Designing a minibinder against a bacterial solute-binding protein

The target is a bacterial protein with a family 3 solute-binding domain. Its site combines a helical surface, carrying both hydrophobic and positively charged side chains, with neighbouring loops. The 89-residue binder meets it with two helices and the acidic loop between them. Nothing here was measured: all structures and effects on binding are computed.

Target sequence: MKHTVFAVLLILSSFSCLAKSYYFVGSHFPAILEQDQQGTVVGLGADIAHEICRRLGHELVIDIMPLKRALKMVEQGHADAIIGPYKSPMRQQYMQFSDLPFYEDPIVFYTKKNNDVTWVGNFASLRKDIIGTIRGWNYGPEFKRNETSLSLSEVGNVRASFLQLMYNRVDLILTHPRAAKPVIDSLDIADKVIMLSPPVTINQGYYGFSKQRELDEFIDAFNAEFQKMLINGDIVELNSKYGLNFVAH

Starting binder: MSKEKEDAVFDLILKLAENNDDDEEDNEEPEPPTLADQVVDYAFLFLREGFYEEIQKLFEEYKKNLGEAEEALEDAKRWLKERKKRKKK

Structure prediction before any mutation:
Amino acid sequence: MKHTVFAVLLILSSFSCLAKSYYFVGSHFPAILEQDQQGTVVGLGADIAHEICRRLGHELVIDIMPLKRALKMVEQGHADAIIGPYKSPMRQQYMQFSDLPFYEDPIVFYTKKNNDVTWVGNFASLRKDIIGTIRGWNYGPEFKRNETSLSLSEVGNVRASFLQLMYNRVDLILTHPRAAKPVIDSLDIADKVIMLSPPVTINQGYYGFSKQRELDEFIDAFNAEFQKMLINGDIVELNSKYGLNFVAH
Amino acid sequence: MSKEKEDAVFDLILKLAENNDDDEEDNEEPEPPTLADQVVDYAFLFLREGFYEEIQKLFEEYKKNLGEAEEALEDAKRWLKERKKRKKK
Repeated sequence: MKHTVFAVLLILSSFSCLAKSYYFVGSHFPAILEQDQQGTVVGLGADIAHEICRRLGHELVIDIMPLKRALKMVEQGHADAIIGPYKSPMRQQYMQFSDLPFYEDPIVFYTKKNNDVTWVGNFASLRKDIIGTIRGWNYGPEFKRNETSLSLSEVGNVRASFLQLMYNRVDLILTHPRAAKPVIDSLDIADKVIMLSPPVTINQGYYGFSKQRELDEFIDAFNAEFQKMLINGDIVELNSKYGLNFVAH
Repeated sequence: MSKEKEDAVFDLILKLAENNDDDEEDNEEPEPPTLADQVVDYAFLFLREGFYEEIQKLFEEYKKNLGEAEEALEDAKRWLKERKKRKKK
């Protein structure tokens, strides 16, 4: 009895030194991070993280929560990483981003079908139009350089932006397709709006690792495994599973 | 209904739509639709069809409490679905 318990404790101690359990968080992102009907966390961001941790011999738990809460969890060191944040100087103060992005959100104009709007990448064509923007959103440097010559109407979220468009309070709005699709579907306006090309900018989503936890070796290994998955075509395969086609570089 | 009253109803819908966001986060993905989001969406669908009394019913129940708002939302979904069926025939 005593010798058996001692041997079991030694084995468990050795196991604990080799395997670790990590806790990732994120918000609901169509195709990136979702729950299926059984409540299982799925999506491109979940699949990549699970596969990397599997290859490294680590356990991984992923929880979905509101984005503001997920960011706070990483800032406070209560989670090891957040799945999918855009890189920004503010966020870099409390998280270390993965070396490469794993998805993109092109920022595009939407307008109503039959609106007389011309967009071919030149903001001069929009001087007479009213553009709906979303408070706190980053539309990239080209938009920022032009915004003083534009007529802007700011609202708090994507839903409000589409409501303004549909009620003719603005001529076009700025968002990305992944955020737009749920709103377009719930407002039943898919046959009334169009997405314009080209994008104004392209935002890239990363893994964001907490600076409040001792993760340097894990982050280095995570980045190395992601690079192997990229080179070997594993990332392409996972993108295809979710109907996506993003490959870094 | 006059244009001024229609605009006032739209402004209420827009104000309700904006209540659930913060302004410190950029380019954030939307959360799954909340009860408030669904109330906003159906209020706008009613506005688009000119069903102003249905908007008022929906908002009155939402103001009272969340439980009554959920029932009112389900009633609004059924009512609008039945109107669409009748218009197609």

Each round alters the working design, the best so far, and is compared with it. Changed residues always belong to the binder.

Q: What follows from L14V/D26K? L14, in helix 1, rests against target A160 and Q164, while loop residue D26 grazes target R91, G136 and W137.

A: Predicted binding is far weaker, and no reliable complex emerges. Valine may be too short, or lysine unwelcome near the target's arginine.

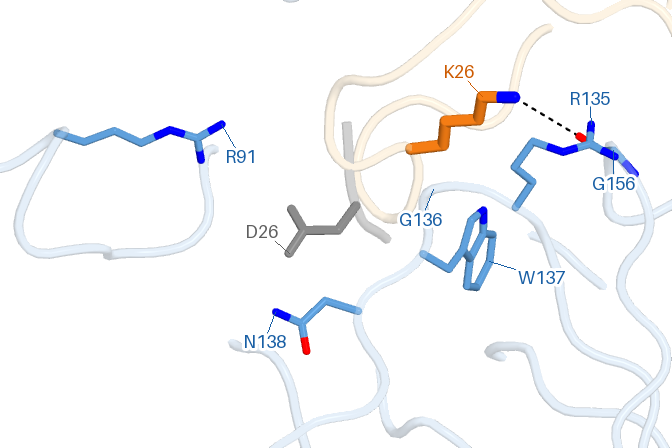
D26K near target R91 and W137, with the old side chain gray, the new one orange and target residues blue. Dashes in these pictures mark polar contacts in a single prediction; the description keeps to bonds found in a majority of the models.

Q: What about D11N/P30R? D11, in helix 1, forms a salt bridge with target R169, and loop residue P30 touches target A179.

A: Predicted affinity is about the same. N11 hydrogen-bonds to R169 and R30 still meets A179, so both partners remain engaged.

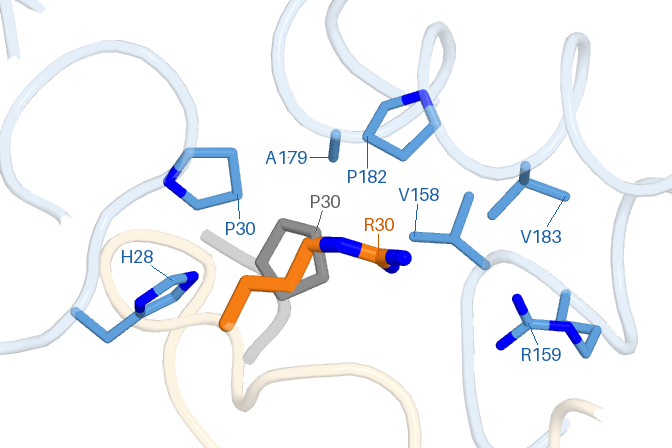
P30R near target A179 and P182.

Q: How does E6D/E18A fare in helix 1? E6 lies against target Y167 with a backbone hydrogen bond, and E18 contacts target V155.

A: The calculation disfavors it. Both shorter residues only skim the target, and binder D7 loses its hydrogen bonds to Y167. Reach probably matters here.

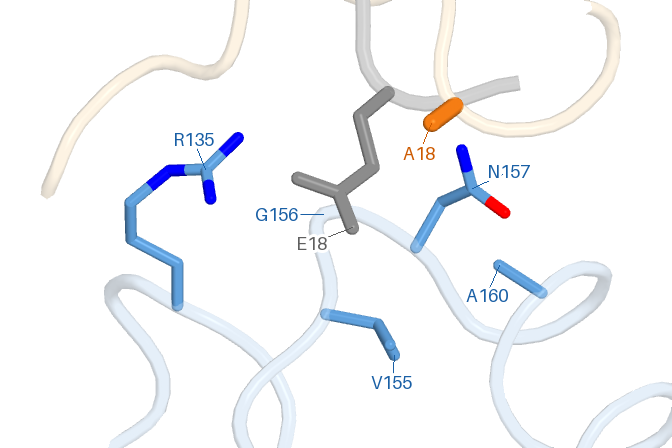
E18A near target V155 and N157.

Q: And P30F/F44V? P30 meets target A179, while F44, in helix 2, covers target L163, M166 and L187.

A: Predicted affinity is far lower, with no trustworthy binding arrangement. Valine probably underfills the hydrophobic patch, though F30 could also be responsible.

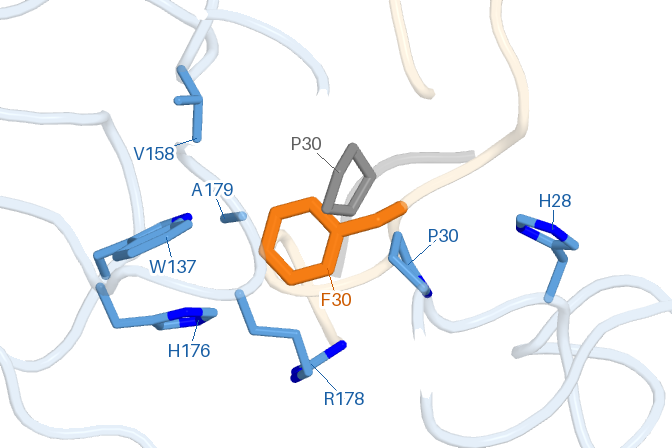
P30F near target R178 and A179.

Q: What does A17T/P33Q do? A17, in helix 1, touches target A160 and makes a backbone hydrogen bond with target N157. Loop residue P33 brushes target R159.

A: The design is predicted to bind more weakly. T17 keeps alanine's contacts, Q33 adds little, and binder E18 leaves target V155. Threonine's branching may suit the helix poorly.

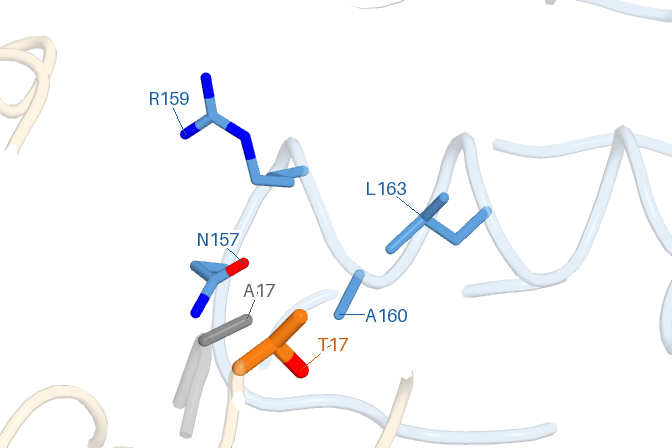
A17T beside target N157 and A160.

Q: What happens with E24D/R48M? Loop residue E24 has no lasting contact, and R48, in helix 2, sits near the similarly charged target K192.

A: Predicted binding is stronger, and this becomes the working design. M48 and binder F44 now lie against target Y167, while D24 just brushes target L67. Trading charge repulsion for hydrophobic contact is a likely reason, though neither change was tried alone.

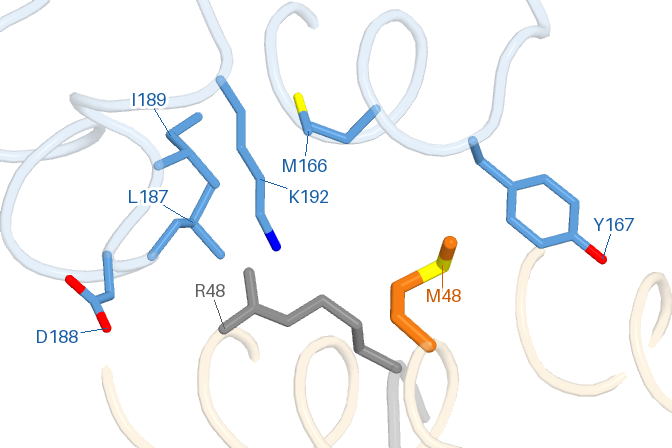
R48M near target Y167 and K192.

Q: How does E25Y/D41S compare? Loop residue E25 skims target G136 and W137. D41, in helix 2, salt-bridges to target R159, hydrogen-bonds to S186 and touches L187.

A: Predicted affinity is lower. Y25 finds target K68, but S41 has only a hydrogen bond to R159, probably a poor replacement for aspartate's network.

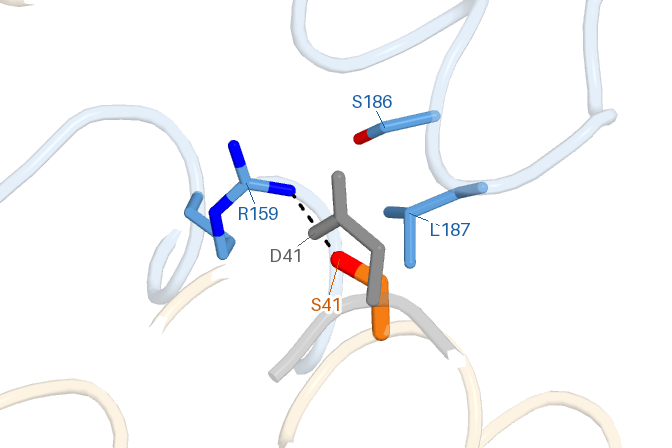
D41S beside target R159, S186 and L187.

Q: What of E28D/D37N? Loop residue E28 contacts target L67 and Y86 and pairs with R91. D37, in helix 2, pairs with target R159.

A: Predicted binding hardly moves. D28 leaves L67 but retains Y86 and R91, and N37 stays against R159 without a salt bridge. Binder D41 may supply enough negative charge there.

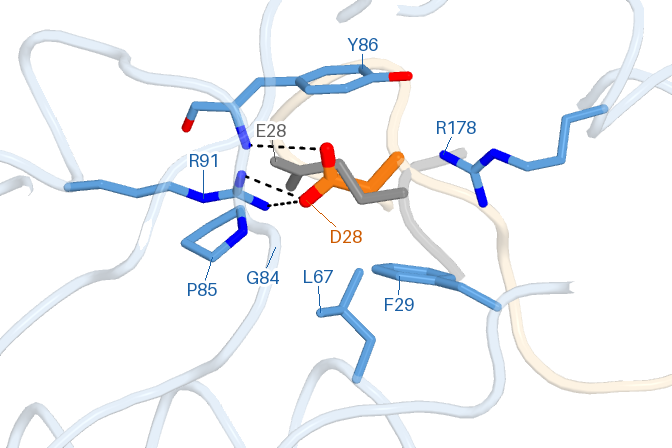
E28D near target Y86 and R91.

Q: Where does A17L/N27P lead? A17 has its backbone hydrogen bond with target N157, and loop residue N27 leans on target W137.

A: The calculation shows no clear preference, so the working design stays. P27 meets target Y86 and W137, with backbone hydrogen bonds to Y86 and H176. L17 touches target R159 and A160 but loses the N157 bond, and other helix 1 contacts drop away. Gains and losses may cancel.

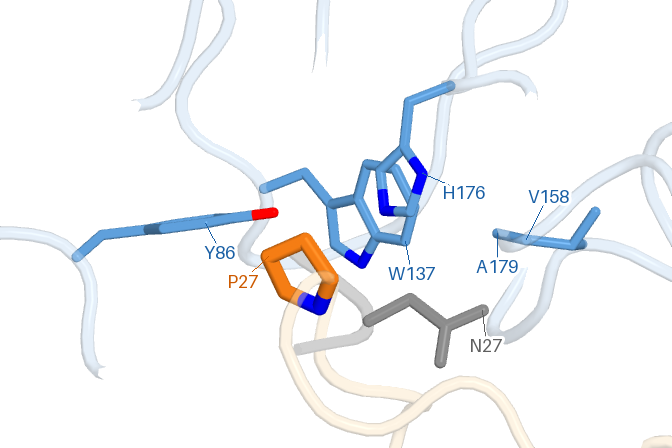
N27P near target Y86, W137 and H176.

Q: What about N27P/K84R? N27 again starts against target W137, and K84, in helix 4, salt-bridges to target D188.

A: Predicted affinity is higher, and both changes are kept. R84 preserves the bridge, P27 repeats its contacts from the previous round, and binder E25 gains hydrogen bonds with target W137 and V158. Proline may steady the loop, though arginine could contribute too.

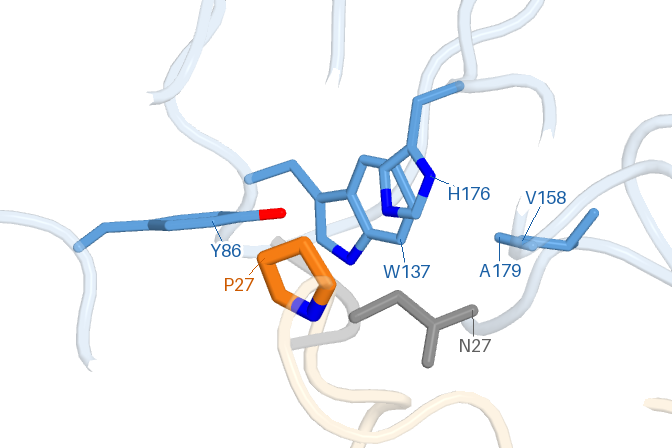
N27P beside target Y86, W137 and H176.

Q: What comes of E18G/D41N? E18 now contacts target R135, V155, G156 and A160, while D41 holds target R159, S186 and L187.

A: This pair is disfavored by the calculation. G18 gives up nearly all contact, and N41 hydrogen-bonds to R159 and S186 without a salt bridge. Either lost charge could matter, as could glycine loosening the helix.

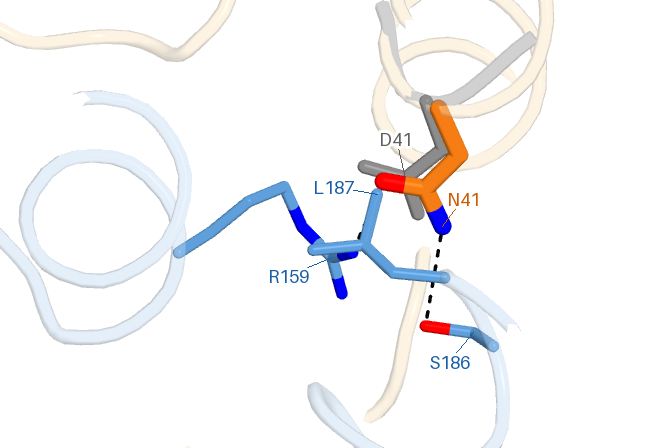
D41N beside target R159 and S186.

Q: And E29M/D41P? Loop residue E29 touches target S27 and L67, hydrogen-bonding to the latter's backbone, and D41 pairs with target R159.

A: Predicted binding is much weaker. M29 adds contact with target F29 and G84 but loses the hydrogen bond. P41 abandons R159 and probably distorts helix 2.

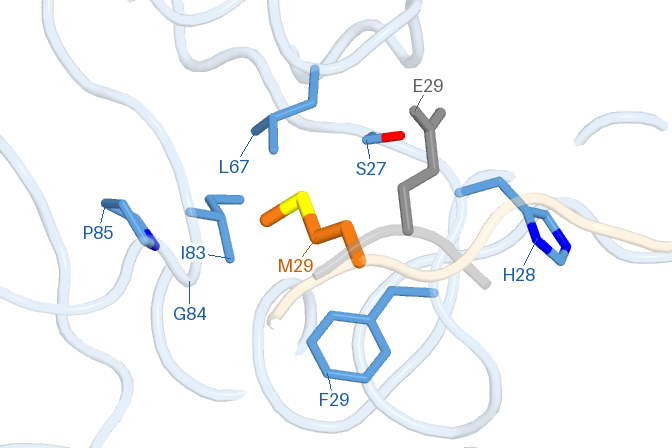
E29M near target S27, F29 and L67.

Q: How does F10L/E28D turn out? F10, in helix 1, spans target L163, Y167 and R169. E28 contacts target F29, L67, Y86 and R91.

A: Predicted affinity is far lower. L10 reaches only Y167, and binder E6 and D7 lose their hydrogen bonds to it. D28 keeps Y86 and R91, as in its earlier, neutral round, making the lost aromatic ring the likelier cause.

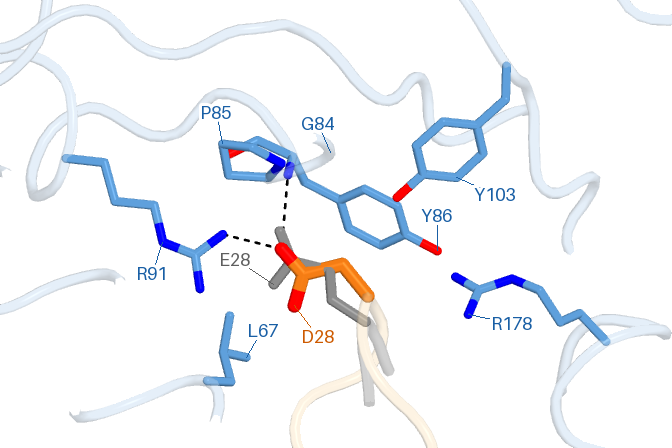
E28D beside target Y86 and R91.

Q: What results from D21Q/L45I? Loop residue D21 has no persistent contact, and L45, in helix 2, grazes target S186 and L187.

A: The design is predicted to bind more tightly, so both changes carry forward. Q21 meets target N157, I45 settles against L187, and binder L14 gains target L163. A closer fit at either position may explain it.

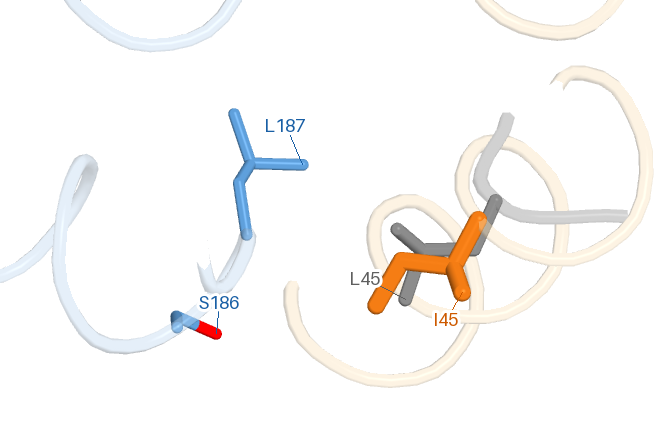
L45I beside target S186 and L187.

Q: What does D23W/D37E bring? Loop residue D23 brushes target K68, and D37 salt-bridges to target R159.

A: The calculation strongly disfavors it. E37 keeps the bridge, W23 only skims target R135, and binder D24 and E25 lose contact with target G156 and V158, respectively. Tryptophan may disturb the loop, but the contacts do not explain so large a drop.

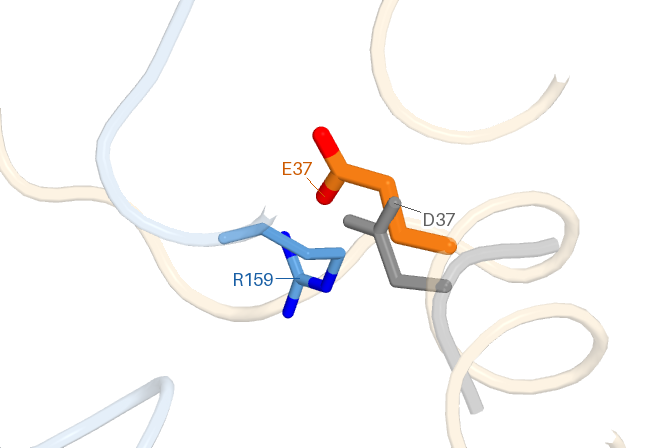
D37E beside target R159.

The best design carries D21Q/E24D/N27P/L45I/R48M/K84R. Its modelled interface is confident, and its predicted binding is far stronger than the starting binder's.

Final binder: MSKEKEDAVFDLILKLAENNQDDDEDPEEPEPPTLADQVVDYAFIFLMEGFYEEIQKLFEEYKKNLGEAEEALEDAKRWLKERRKRKKK

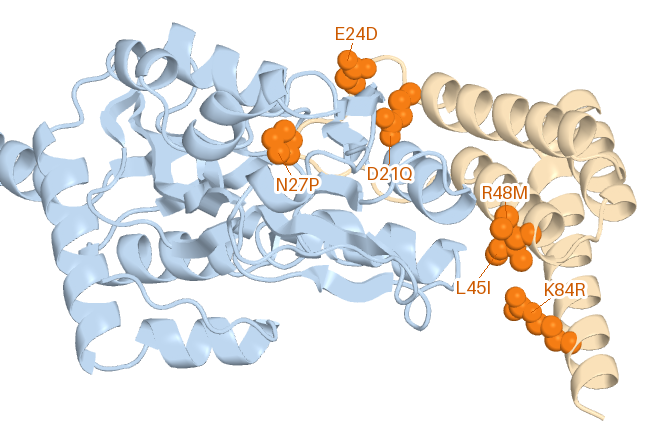
The final complex, with the target pale blue, the binder pale orange and side chains that differ from the start as orange spheres.

Since changes came in pairs, lessons about single positions are inferences. The predictions favor large hydrophobic side chains over target L163, M166, Y167 and L187: aromatic F10 and F44, supported by binder L14, I45 and M48. They also favor acids facing the target's arginines, especially D41 at R159, with E28 at R91 and the long E18 near R135 and V155. In the binder's loop they favor P27 against target Y86 and W137, and Q21 beside N157. Binder positions 11 and 37 appear to tolerate a neutral amide. The calculations argue against shrinking the hydrophobic anchors or E18, removing the charge at 41, putting proline there, or placing a positive side chain near target K192.